# Substitutions in a nanobody against a bacterial DUF3718 protein

## The starting design

The starting design was a 126-residue nanobody that met its target, a bacterial DUF3718 domain-containing protein, with all three CDR loops.

Target sequence: MKIQHAFAALTLGCLSLGATAAMSPDVENKLIAVCKTGLSDSQVQFLSTMKEHRINETRVFPRLVCNGETFYDFAVSNGSNRTAERIARYLPGKVTIKDLAMNHADEMLYVEFDK

Starting nanobody: QVQLVESGGGLVQAGGSLRLSCAVSGRGLRPLATGWFRQAPGKEREFVATISASGKIKLYADSVKGRFTISRDTAKNMVFLQMNSLKIEDTALYYCAVAVVPYGPYRTDPDDYDYWGQGTQVTVSS

Modelled complex:
């Protein structure tokens, strides 16, 4: 009998799973730290977090989902409007996105955490 | 398998009200936004309203502000469009759509939405 989905597999460097439960704890913790920059509207926290964890904003921000919201929406929902404006700078334009396969079948970066 | 089912359309007199519902289902589906669009005969599909996953961010087309209200019931995975003070020009086929790809804040464009329902007809008569 299989255990729940939370026991689907060891989190080996599964190359193909993308947005499934294959994320390493170290990557998950970095992404949670990124999400948390959406809570305070602190530009210092935002910039230092991206530098400390060596975040590729262009690759991460379009794919990051914080507690069920896009990173952008998460920042807006928490009143972090300056942070939301910074996030928006890294989001691709709507015209070119649908022509690229890189943003659909691949992976969204889902993290859940306590605020 | 993703399914979006709209309901609540029908015939209503001008000045009346109607409530549309959108039920969203599908294994592994995580809607990041749900929107309503409409298309009148001979016209392009136009944005009506959108709501974020949390329900905290809502946007409306200027033509419906103050008359329409979008809301969601997260427990039931449903989104609603309450339409008040309906006008003849609100006559259209109304579509529910969900976005599952978080490209930016641009949720007023049909191209930002990945899955679409079949639509429900709203007809406003004088």

Every structure and binding outcome here came from computation, and none from measurement. Residues are numbered sequentially along each chain, without an antibody numbering scheme.

In CDR1, R30 rested against target Y110, and L32 against target V65 and T70. In CDR2, S54 hydrogen-bonded to target E69, while I57 lay on a target helix at D73 and V76. Binder K56 met the same helix at S77, close to the like charge of target K115.

In CDR3, P102 sat against target P62, R63 and M108, and P105 against target Y72. Binder R107 formed a salt bridge with target D73, D109 touched target K94, and D111 had a backbone hydrogen bond with target K98.

## K56Y, V100L and Y103F

This design was predicted to bind more weakly than the start. The model could not place it reliably, so its contacts were unknown. K56Y removed the charge near target K115, while the other substitutions altered residues that had only grazed the target, V100 at M108 and Y103 at I97. Any relief from repulsion was apparently insufficient, and the start remained the running best.

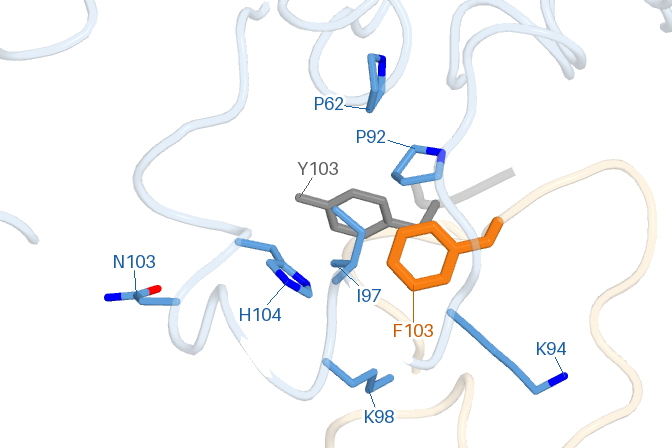
Y103F near target P62, P92 and I97, with the old side chain in gray, the new one in orange and target residues in blue. Dashes in these pictures mark polar contacts in a single prediction; only those that persist from model to model count as bonds in the text.

## Y103L, P105Y and R107H

Predicted binding was again reduced, and these substitutions were dropped. Besides replacing the lightly engaged Y103, the design gave up the proline against target Y72 and the arginine paired with target D73. Losing proline's backbone restraint may have loosened CDR3, but with no dependable pose, the cause stayed open.

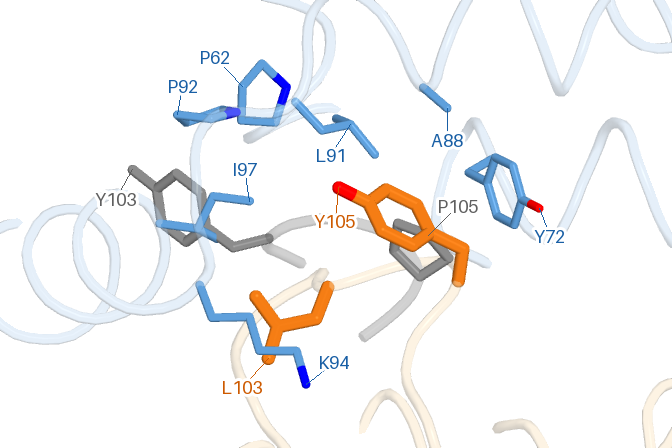
Y103L and P105Y with target Y72, A88, L91 and I97.

## Y103R and D111E

Together, these substitutions were expected to help, and the design became the running best. The nanobody settled differently: R103 brushed target P92 and A101 instead of I97, and E111 lightly touched target K94 in place of the hydrogen bond with K98. Binder P102 also lost its contact with target R63. Such sparse new contacts did not explain the gain.

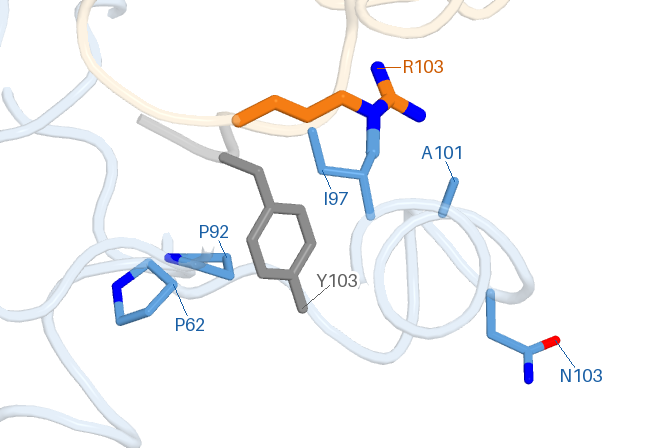
Y103R near target P92, I97 and A101.

## P102W and T108W

The pair left predicted binding essentially unchanged and was not kept. Binder P102 had been touching target P62, T70 and M108. Tryptophan retained P62 and T70 and reached Y72 and L91, but lost M108, so the larger ring may simply have traded one surface for another. Binder T108 had skimmed target K94, whereas W108 found no lasting partner.

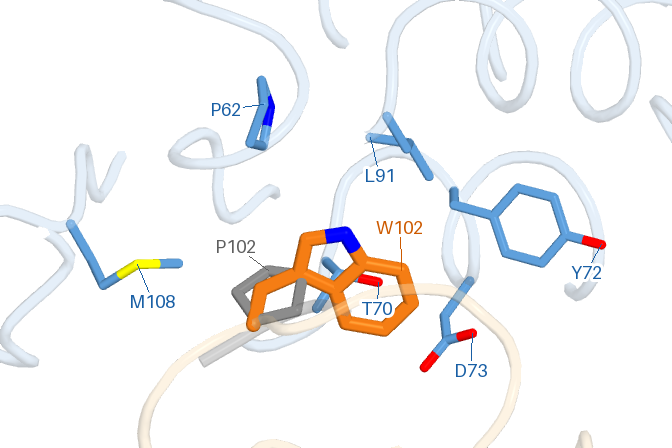
P102W among target P62, T70, Y72, L91 and M108.

## P102I, P105D and Y106S

This design was about as likely to bind as the running best, by the model, and did not replace it. In an altered pose, I102 kept only target T70. Binder P105 had rested on target Y72 and A88, while D105 merely grazed target P92. Binder position 106 made no consistent contact before or after. The thinner packing did not account for the level result.

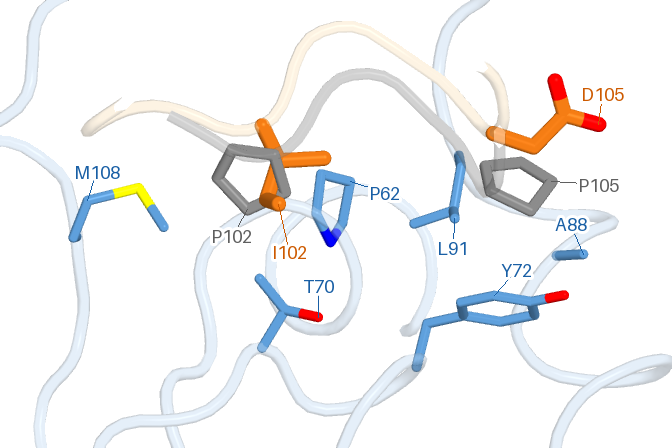
P102I and P105D with target P62, T70, Y72 and A88.

## L32F, S54M and R103L

These substitutions gave a poorer predicted binder and were set aside. F32 met target V65 and T70, as leucine had. M54 still lay against target E69 but lacked serine's hydrogen bonds to E69 and S77, a plausible cost of removing the hydroxyl. L103 lost arginine's faint contacts. As the nanobody moved, its V101 and D114 both reached target K98, the latter through a salt bridge, apparently without making up the difference.

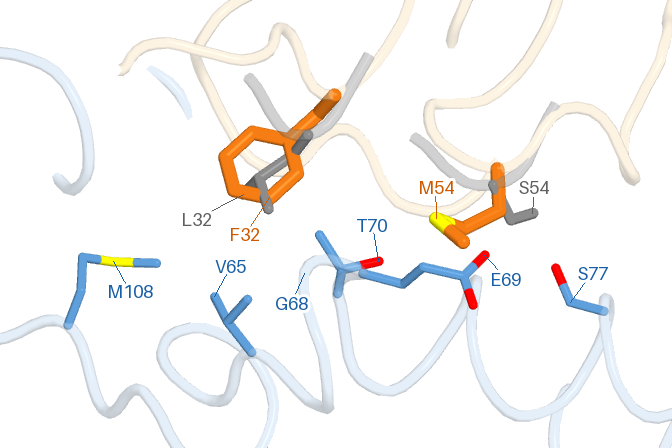
L32F and S54M near target V65, E69, T70 and S77.

## L32M and R103G

The design was predicted to bind much more weakly and was discarded. No trustworthy pose emerged. Methionine is more flexible than the leucine that had fitted against target V65 and T70, and glycine frees the CDR3 backbone. Either could have unsettled the interface, even though R103 had made little contact.

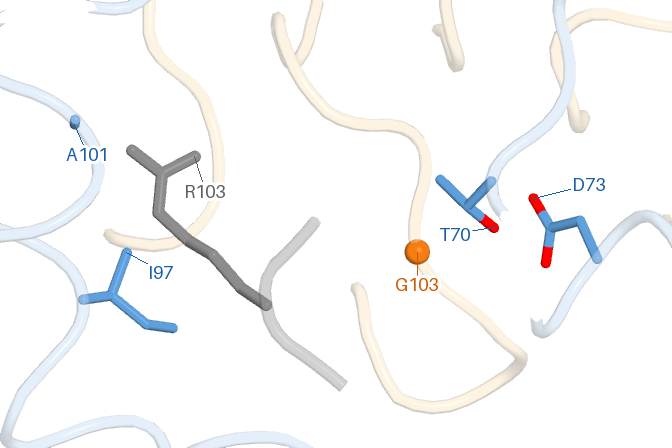
R103G, with the variant laid onto the earlier design's pose, shown with target I97 and A101.

## P31F and I57R

This pair was expected to hurt badly, so the running best stood. The model could not settle on a binding arrangement. Binder P31 had no regular target partner but may have shaped CDR1. Binder I57 had covered target D73 and V76, where a long, charged arginine might fit poorly despite the nearby acid.

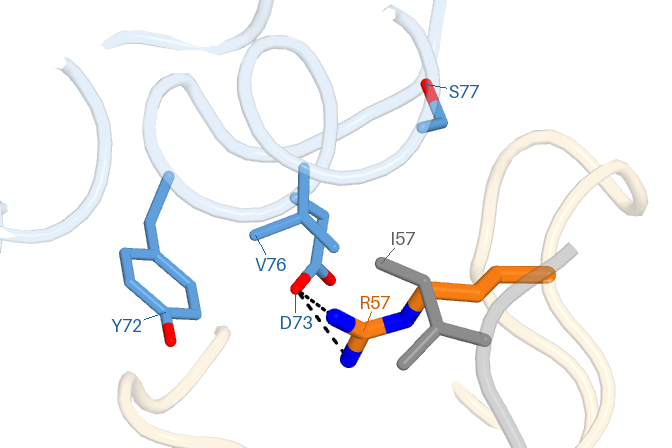
I57R beside target Y72, D73, V76 and S77.

## G104D

Predicted binding was about the same with G104D, which was not carried forward. Glycine had only brushed target L91 and P92. Aspartate formed a salt bridge with target K94, and binder P105 gained contact with target L91. A new charge pair need not bring a net benefit, perhaps because both partners must give up favorable interactions with water.

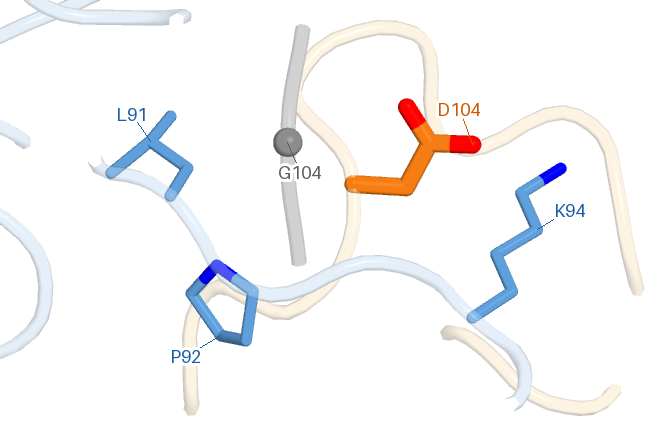
G104D with target L91, P92 and K94.

## A53T

A53T alone made the nanobody far less likely to bind, by the model, and was rejected. Alanine had just touched target G68, and the threonine design could not be positioned with confidence. The branched side chain may have crowded that target loop or distorted CDR2. A faint contact can mark a position with little spare room.

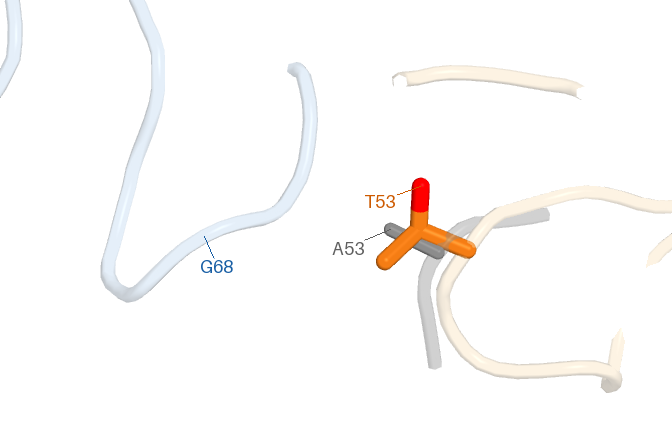
A53T beside target G68.

## I57V, V101Y and P102I

This design was predicted to bind much more tightly and became the running best. The nanobody repositioned, with the smaller V57 still covering target D73 and V76. Binder position 101 moved from target H104 to M108, a methionine that suits an aromatic partner. I102 kept proline's contacts with target P62, T70 and M108 and added R63 and L91.

Elsewhere, binder S52 reached target D73 and P105 reached target L91, while binder D109 lost a salt bridge with target K94. Broader nonpolar packing probably outweighed that loss. No substitution could be credited alone, and P102I had earlier brought no gain in different company.

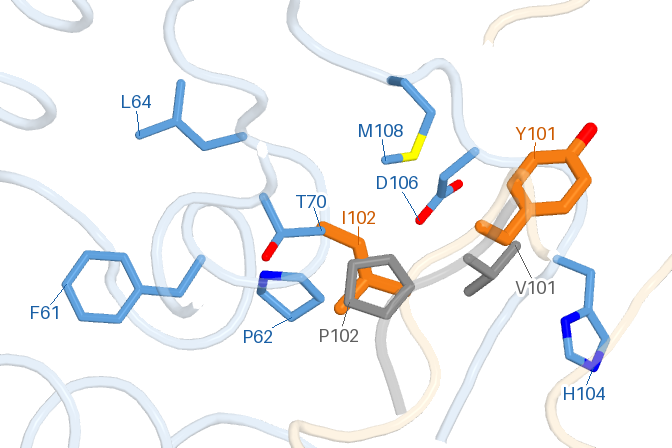
P102I and V101Y near target P62, T70, H104 and M108.

## S54Y, R103G and P105A

Predicted binding was sharply reduced, and none of these was kept. The design had no reliable pose. It replaced S54, which had hydrogen-bonded to target E69, and R103, which by now hydrogen-bonded to target H104. It also removed the proline ring lying against target Y72, A88 and L91. Both designs containing R103G had fared very poorly, though neither isolated it.

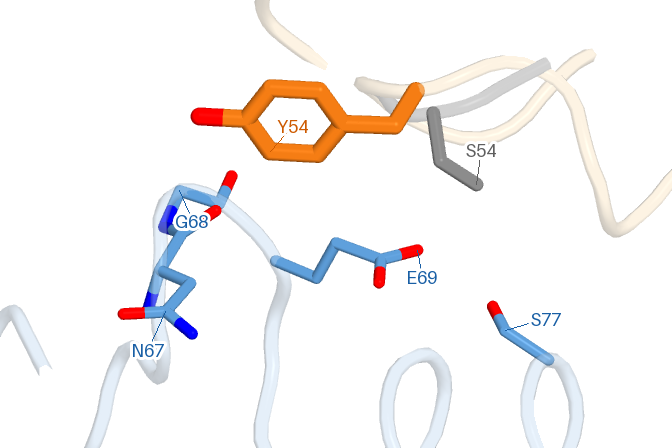
S54Y, with the variant laid onto the earlier design's pose, near target G68, E69 and S77.

## R30Y, G104V and P105V

The result was a much poorer predicted binder, leaving the running best in place. Y30 retained arginine's contact with target Y110. V104 grazed target L91 but no longer P92, and V105 kept target A88 while losing Y72 and L91.

The nanobody also moved, taking I102 away from target P62, R63 and L91, although binder D109 regained its salt bridge with target K94. Two adjacent valines in place of glycine and proline may have reshaped CDR3 and weakened its packing.

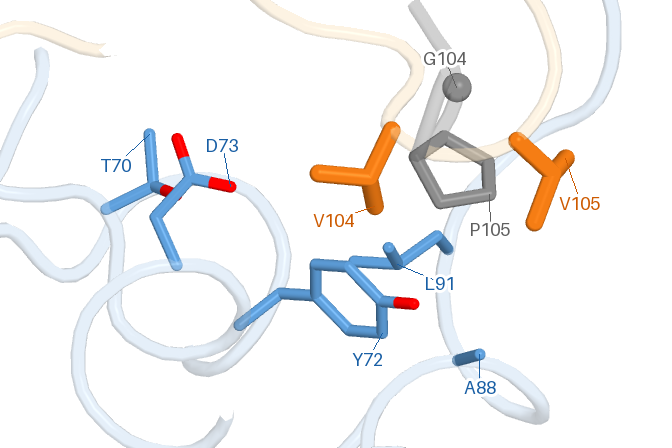
P105V and G104V, with the old binder laid onto the new pose, near target Y72, A88 and L91.

## S52G and R103Y

These substitutions were expected neither to help nor to hurt appreciably, and were not adopted. G52 kept only a trace of serine's contact with target D73, while binder S54 gained a hydrogen bond to target S77.

In place of arginine's bond to target H104, Y103 lay against target P62, R63, D106 and M108 and hydrogen-bonded to the D106 backbone. Meanwhile binder I102 lost target P62, R63 and L91. The neighbors seemed to compete for one patch, which could explain the even outcome.

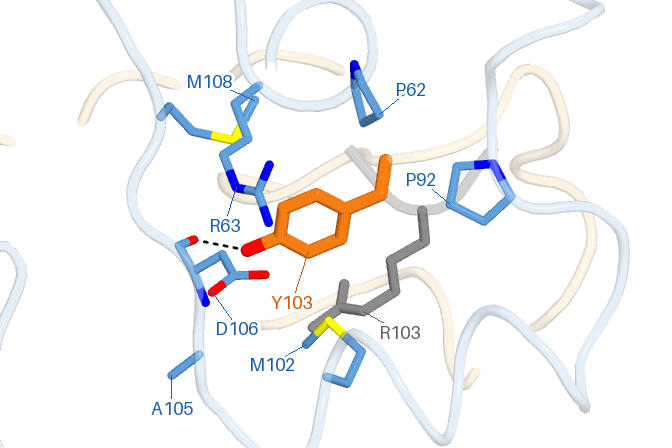
R103Y with target P62, R63, D106 and M108.

## R107Y

Predicted binding was improved by R107Y, and this design became the running best. Arginine's salt bridge with target D73 gave way to light tyrosine contacts with target T70 and D73. The salt bridge was therefore dispensable in this setting, but the contacts did not show why tyrosine did better.

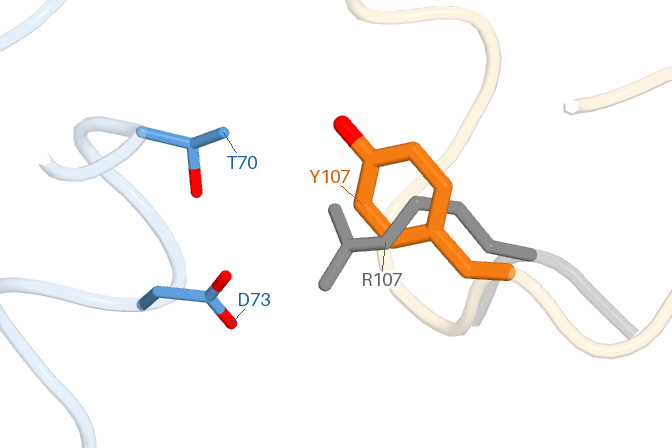
R107Y beside target T70 and D73.

## The final design

The R107Y design was the best overall, predicted to bind far more tightly than the start, with a confidently modelled interface. It carried I57V, V101Y, P102I, Y103R, R107Y and D111E.

Final nanobody: QVQLVESGGGLVQAGGSLRLSCAVSGRGLRPLATGWFRQAPGKEREFVATISASGKVKLYADSVKGRFTISRDTAKNMVFLQMNSLKIEDTALYYCAVAVYIRGPYYTDPEDYDYWGQGTQVTVSS

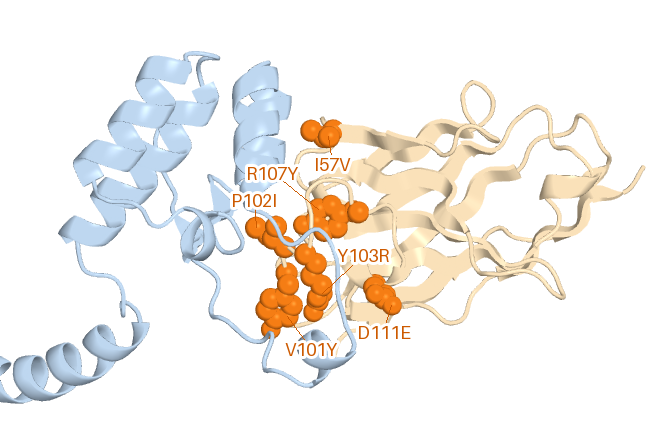
The whole final complex, with the target in pale blue, the binder in pale orange and side chains that differ from the start as orange spheres.

## What this target wants from a binder

The predictions favor close, largely nonpolar packing by CDR3. In the best design, binder I102 spanned target P62, R63, T70, L91 and M108, aromatic Y101 met target M108, and P105 lay against target Y72, A88 and L91. At binder position 107, they favor tyrosine over arginine.

In CDR2, they favor compact side chains: A53 by target G68, the S54 hydroxyl at target E69, and V57 against target D73, V76 and S77. Binder S52 and K56 flanked that helix contact, while in CDR1, L32 covered target V65 and T70 and R30 met target Y110.

The clearest thing to avoid is threonine at binder position 53. Glycine at 103, arginine at 57, bulky residues at 54 and most replacements of L32 or P105 also appeared in weaker predicted binders, though always alongside other substitutions. Salt bridges were a poor guide: adding one to target K94 left predicted binding level, and the substitution that removed one to target D73 improved it.